# Nanobody variants against holo-[acyl-carrier-protein] synthase

The target is holo-[acyl-carrier-protein] synthase from Bacilli: MILGVGTDLVEINRIKNNYLRLAERVLTDKELKLFSEFQNEKRKLEYLAGRFAAKEAYAKALGTGIGDVSFKDIEVLHDELGKPYINVQNDTKVHLSISHTEQYAIAFVIIEK

Our starting nanobody, numbered sequentially along its chain, is: EVQLVESGGGLVKPGGSLRLSCAASGFTFSSHTMAWFRQAPGKEREFVSAINSDGSTKYADSVKGRFTISRDNAKNSLYLQMNSLRAEDTAVYYCARIVFLNGNPRQLVALYWGQGTLVTVSS

Co-folded model of the target and the binder:
Amino acid sequence: MILGVGTDLVEINRIKNNYLRLAERVLTDKELKLFSEFQNEKRKLEYLAGRFAAKEAYAKALGTGIGDVSFKDIEVLHDELGKPYINVQNDTKVHLSISHTEQYAIAFVIIEK
Amino acid sequence: EVQLVESGGGLVKPGGSLRLSCAASGFTFSSHTMAWFRQAPGKEREFVSAINSDGSTKYADSVKGRFTISRDNAKNSLYLQMNSLRAEDTAVYYCARIVFLNGNPRQLVALYWGQGTLVTVSS
């Protein structure tokens, strides 16, 4: 049964000037480790924008928005094929897709039971 | 790391009282909805009570009038005062941090669970 659906669109140019502070506020320790390993600012921004969009989309799928669920509560990892997923420690199944262009990142989340 | 540690469980006679505590760490306790659940042997875990960040409360019908949920945001602690205990209240009691789906009090997700504390009500 689908409990909720959420989507979020992030304009990469809007996060450029303060992206290191945004990364520290939004990313978990595991996400920050991978973020710090990118040498290219473009890849850092794409990664950050994608994770930010994914976390916003997840909170929308819960119907709460960020607040009741914090950014650090939501951890987006990747499998051996590089596919992103949300790491949950509860009985829900969470489906995630992230896409981006040079200008935008978009995420789509379905939460089902 | 989010941690929820329950205490205060034990053996009590019917009609007695116990107070459960839950120590929370690793998140901004005052900003989140907290709840108690319980699981009796052979049964599914069931909702007992919740308290929102604004202090408003909800109770399962089976415990209304007997149980009181409270929070102390200065101590990052959640409490459950259980009075007029009955044999059917025997269970492992769990502290949880929850959200209500779309603000619906009948649909919730527990984001984090404690390890539980056993309450036994027996003659």

All the structures and binding effects we will discuss are computed rather than measured.

1. We begin with L101V in the binder's CDR3, where the leucine rests against target L3 and L62. The binder with L101V is predicted to be a far stronger hit than the start, and becomes the best design so far. Valine keeps both contacts, and others appear: binder Q107 meets target L3, binder V109 meets target L62, and framework W113 hydrogen-bonds to the backbone of target Q89, although binder V99 leaves target D68. The shorter side chain may let the loop settle more closely.

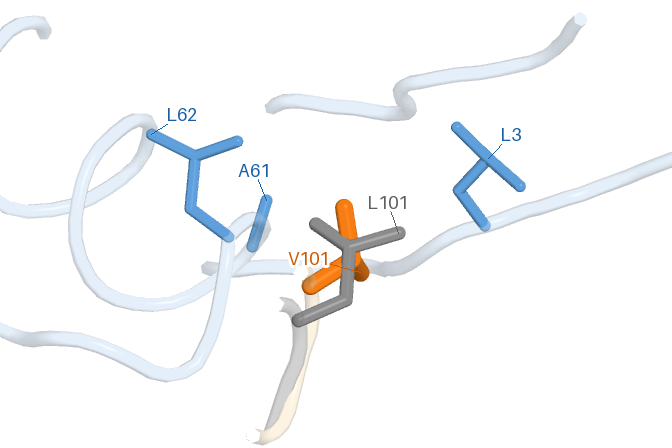
L101V beside target L3, A61 and L62, with the old side chain gray, the new one orange and target residues blue. Dashes in these pictures mark polar contacts in a single prediction; only those that persist from model to model count as bonds in the text.

2. Next is Q107F, at the CDR3 glutamine lying against target L3. In the predictions, this mutation appears to be about neutral, so we keep glutamine. Phenylalanine reaches target M1 as well as L3, but the added hydrophobic contact brings no clear benefit in this design.

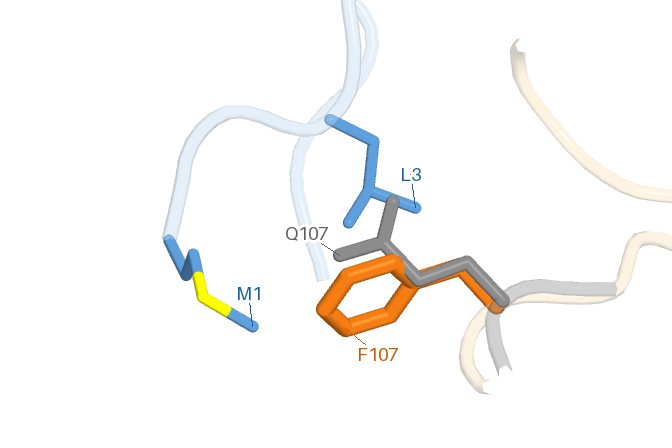
Q107F with target M1 and L3.

3. Now we pair H32K in CDR1 with L108I in CDR3. The histidine sits against target D68, and the leucine grazes target K113. Predicted binding is improved, and both mutations carry forward. The lysine only brushes target G67 and D68, the isoleucine stays at the edge of target K113, and binder V99 gains contact with target T64. A positive charge near the aspartate may help, but we cannot divide the credit between the mutations.

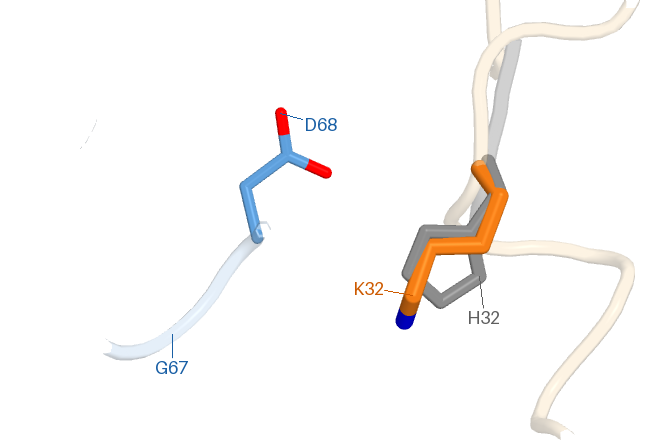
H32K with target G67 and D68.

4. A110P changes a CDR3 alanine whose backbone hydrogen-bonds to target N90. The binder with A110P is modelled as a hit comparable to the best design so far, and alanine stays. Proline preserves the bond and also leans against N90, suggesting that the loop accommodates its rigid ring without gaining much from it.

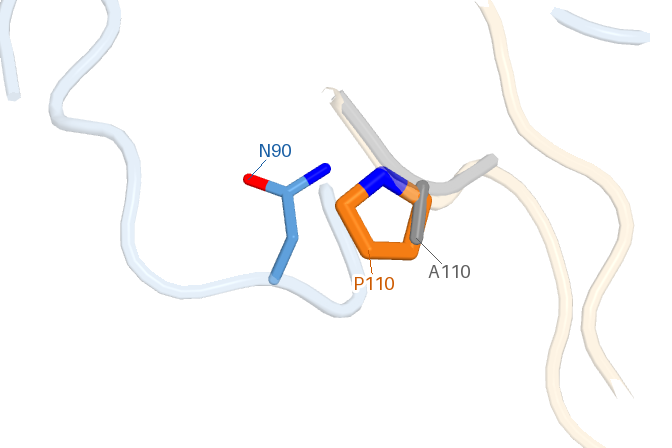
A110P with target N90.

5. Consider R97N with Y112F, both in CDR3. The arginine forms a salt bridge with target D73 and a hydrogen bond to the backbone of target D68; the tyrosine lies against D73 and hydrogen-bonds to it. Computationally, the pair appears to compromise binding severely, and we drop it. Asparagine holds no lasting contact, while phenylalanine touches D73 without the bond. Binder K32 picks up target S70 and D73, but contacts with target L3 and L62 are lost. Removing the original polar partners of D73 is a plausible cause, though neither mutation is isolated here.

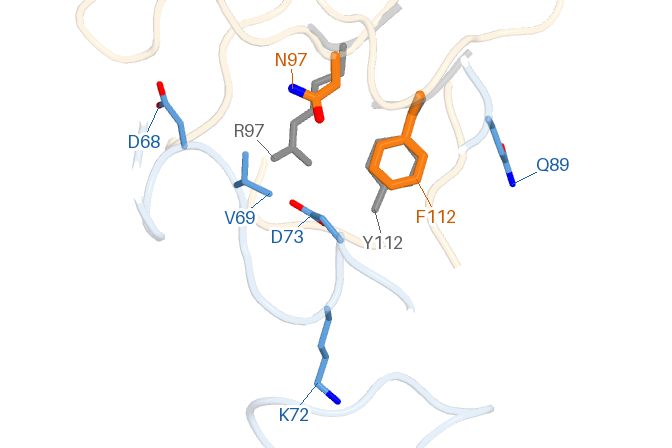
R97N and Y112F with target D68, V69, K72, D73 and Q89.

6. V99T replaces a CDR3 valine that contacts target L62 and T64. Binding-wise, this variant is predicted to be impaired, so valine remains. Threonine sits against target L62 and V69 and hydrogen-bonds to target D68. The two side chains are similar in shape, so perhaps the new bond does not repay the cost of taking a hydroxyl out of water and placing it among hydrophobic neighbours.

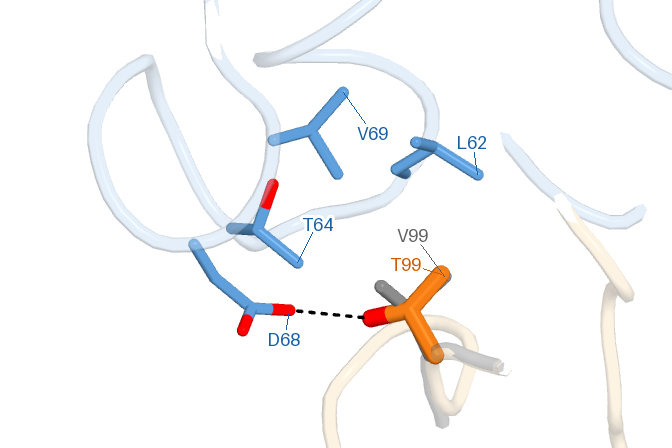
V99T with target L62, T64, D68 and V69.

7. Next come K32H and I108E. Binder K32 skims target G67 and D68, and binder I108 skims target K113. The binder with this pair is a weaker predicted hit than the best design so far, and we keep neither mutation. Histidine only grazes D68, and glutamate only grazes K113, forming no salt bridge despite the opposite charges. Such faint contacts do not explain the result.

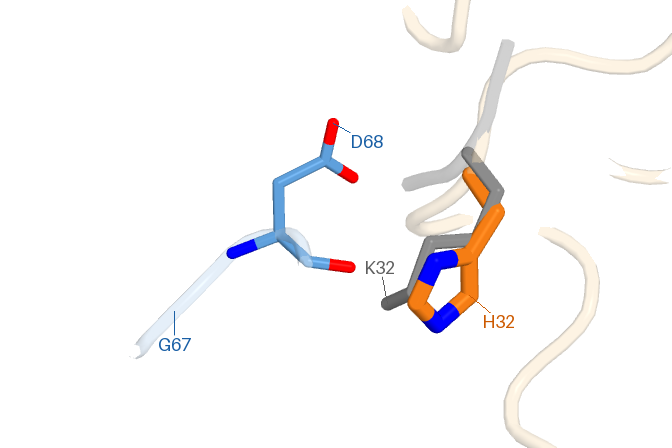
K32H with target G67 and D68.

8. We turn to V99L with V101Y. Both CDR3 valines touch target L62, with the first also meeting target T64 and the second target L3. In the modelling, these mutations appear to compromise binding heavily, and both are set aside. No reliable bound arrangement emerges, so we cannot describe new contacts. Both side chains grow, and either might crowd the loop against the target.

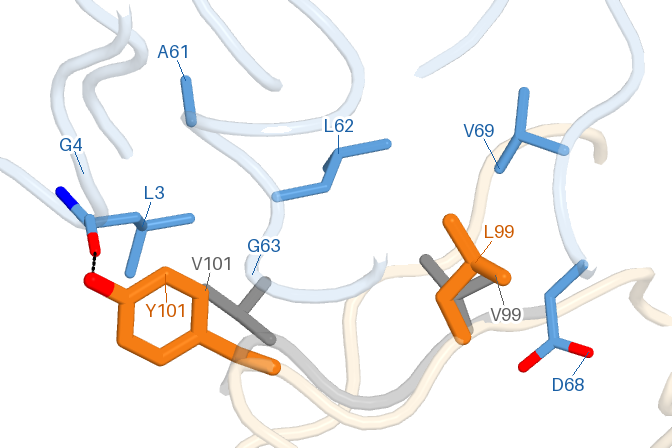
V99L and V101Y with target residues including L3, L62, D68 and V69.

9. R97P replaces the binder arginine that links to target D73 and the backbone of target D68. Predicted binding is greatly impaired, so arginine stays. Proline has no stable hold on the target. Binder K32 takes up a salt bridge with D73 and other contacts form, but binder Q107 leaves target L3 and binder W113 loses its bond to target Q89. As with asparagine, the arginine's reach and charge are probably missed, and proline may also distort the backbone.

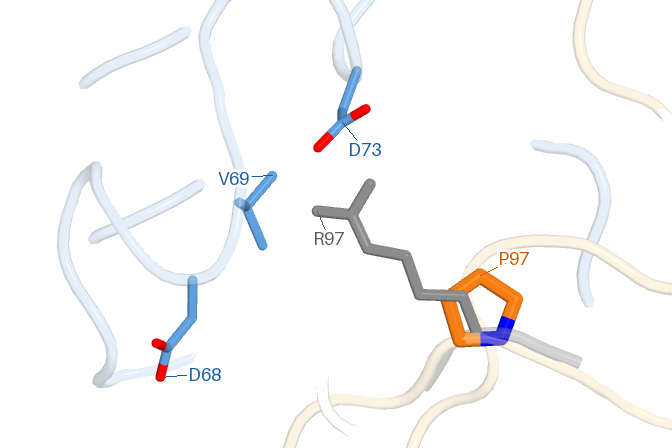
R97P with target D68, V69 and D73.

10. With V101L we revisit the binder valine resting on target L3 and L62. This binder is expected to be a far weaker hit than the best design so far, and we retain valine. Leucine touches the same residues, yet binder Q107 loses target L3 and binder W113 loses its hydrogen bond to target Q89. This mirrors design 1 and supports the idea that size here governs how the rest of the loop sits.

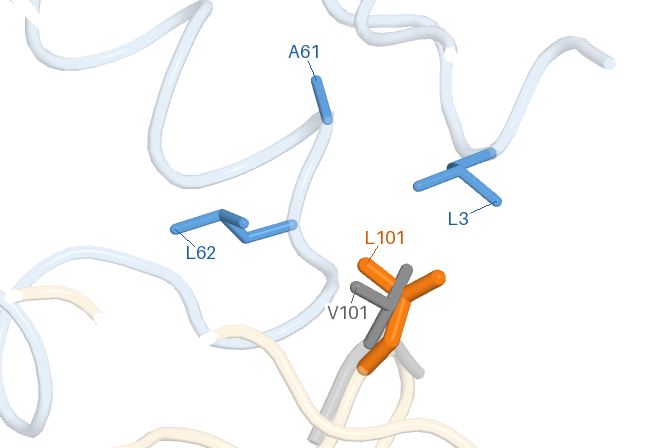
V101L with target L3, A61 and L62.

11. Now take V109Y with Y112K, in CDR3. The valine touches target L62, and the tyrosine lies against target D73 and hydrogen-bonds to it. By prediction, the pair appears to compromise binding sharply, and it is not kept. The new Y109 contacts target L3, Y58, L62 and T92 and hydrogen-bonds to target Y58, N90 and T92. However, binder K112 meets target Q89 instead of D73, binder V99 trades target L62 for D68, and binder Q107 loses target L3. Those losses may outweigh all that the new tyrosine adds, although we cannot blame either mutation alone.

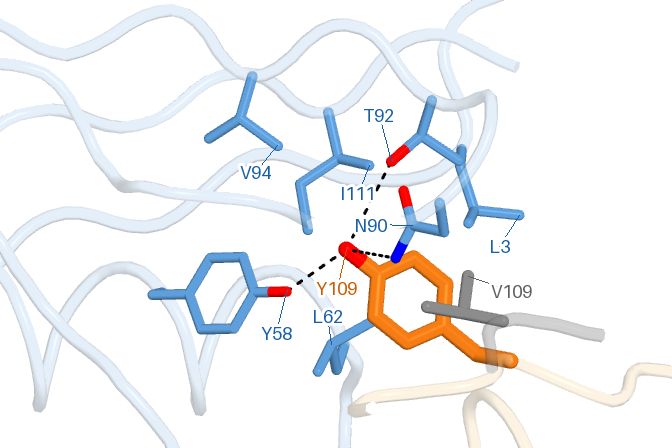
V109Y with target residues including L3, Y58, L62, N90 and T92.

12. N102V changes a CDR3 residue joined to target L62 by a hydrogen bond between their backbones. Binding-wise, the variant is computed to be severely impaired, so we keep asparagine. The binder's placement is too uncertain to assign contacts. Why would a side chain matter to a backbone bond? Asparagine can adopt backbone angles that beta-branched valine disfavors, so it may support the local shape of the loop.

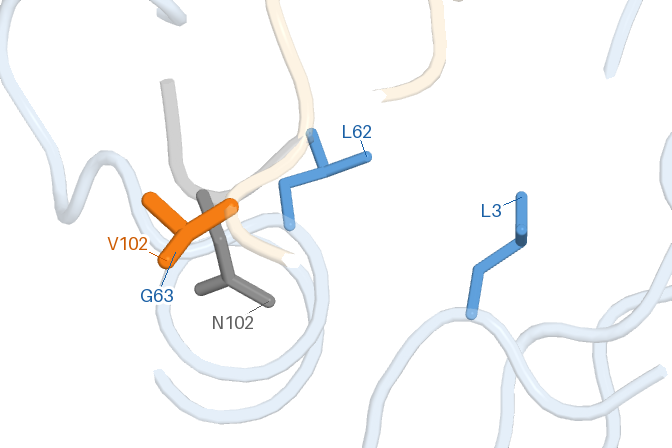
N102V with target L3, L62 and G63.

13. Q107L returns us to the binder glutamine lying on target L3. The binder with Q107L is predicted to be about as good a hit as the best design so far, which stays unchanged. Leucine makes only glancing contact with target M1 and L3, suggesting that hydrophobic character alone is not enough here.

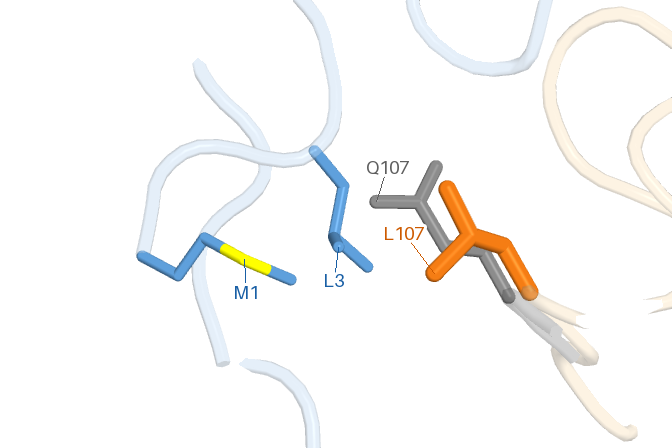
Q107L with target M1 and L3.

14. We see Q107F again, now alongside binder K32 and I108, with the glutamine still contacting target L3. In the calculations, it appears to boost binding, and we carry it forward. Phenylalanine spans target M1 and L3, while binder V99 loses target T64. The broad ring may cover this hydrophobic patch better than leucine does. Still, it touched the same residues in design 2 with no clear gain, and the contacts do not explain that difference.

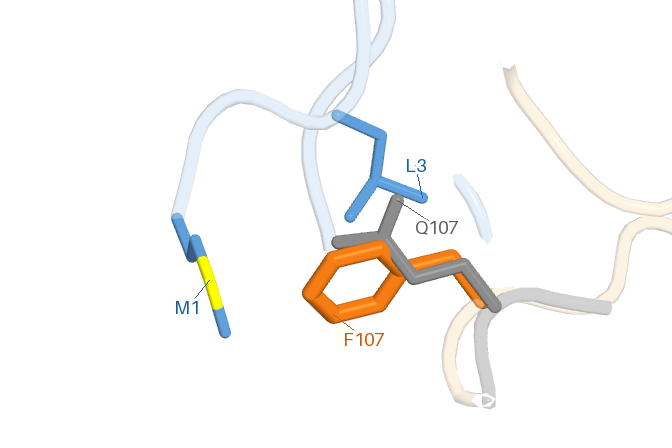
Q107F with target M1 and L3.

15. Next we combine K32Y in CDR1 with V109L in CDR3. The lysine brushes target D68, and the valine rests on target L62. Modelled binding is strongly impaired, and neither mutation is kept. Tyrosine merely skirts target G67, D68, S70 and D73, while leucine meets target T92 in place of L62. The cause could be the lost charge, the lost hydrophobic contact, or both.

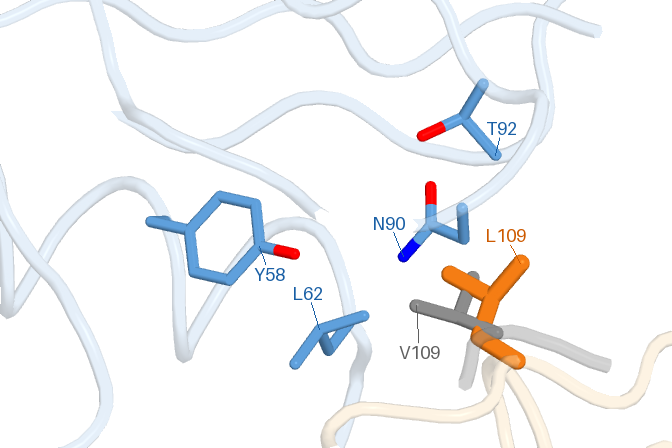
V109L with target Y58, L62, N90 and T92.

16. Y112T replaces the binder tyrosine that lies against target D73 and hydrogen-bonds to it. The binder with Y112T is a far weaker predicted hit than the best design so far, so tyrosine stays. Threonine makes no persistent contact, and binder W113 stops leaning on target Q89. Binder V99 regains target T64 and binder N102 bonds to the backbone of target L3, apparently without compensating. Threonine has a hydroxyl too, but is probably too short to bring it to D73.

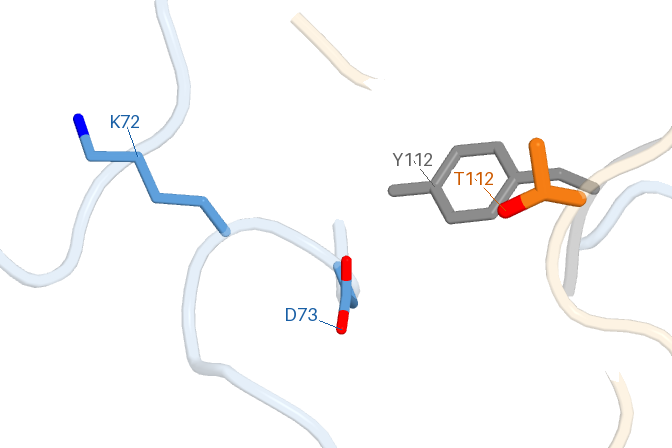
Y112T with target K72 and D73.

The best design overall is design 14, carrying H32K, L101V, Q107F and L108I. It is predicted to bind far better than the start, with a confidently modelled interface.

Its sequence is: EVQLVESGGGLVKPGGSLRLSCAASGFTFSSKTMAWFRQAPGKEREFVSAINSDGSTKYADSVKGRFTISRDNAKNSLYLQMNSLRAEDTAVYYCARIVFVNGNPRFIVALYWGQGTLVTVSS

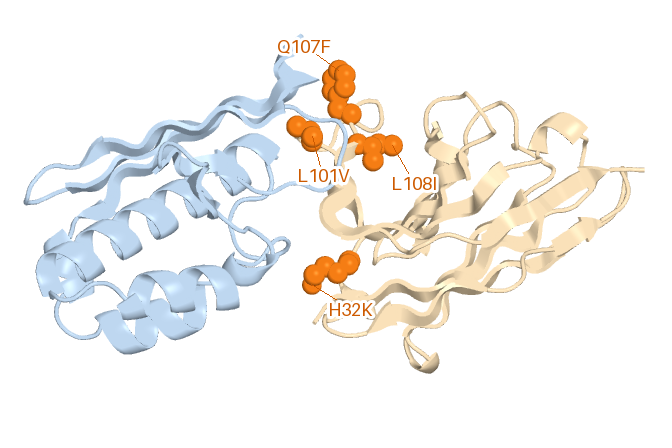
The final complex, with the target pale blue, the binder pale orange and side chains that differ from the start as orange spheres.

So what does this target want from a binder? The predictions favor a CDR3 that covers the hydrophobic surface at target M1, L3 and L62. That means compact valines at binder positions 99, 101 and 109, with the clearest evidence at 101, and phenylalanine at 107, whose benefit shows only alongside K32 and I108. Those two sit at the margins and are favored as a pair.

Target D73 calls for long polar partners: arginine at binder position 97 for the salt bridge, and tyrosine at 112 for the hydrogen bond. Asparagine is favored over valine at 102, where the two backbones meet. Binder A110, L111 and W113 complete the interface at target N90, V69 and Q89 respectively; proline is tolerated at 110, and the other two are untested.

The predictions argue against leucine at 101, threonine at 99, and short replacements at 97 or 112. Larger residues at 99 and 109 also fare poorly, though we see them only in paired mutations. Above all, they discourage adding new contacts at the expense of the existing hold on target L3, L62 and D73.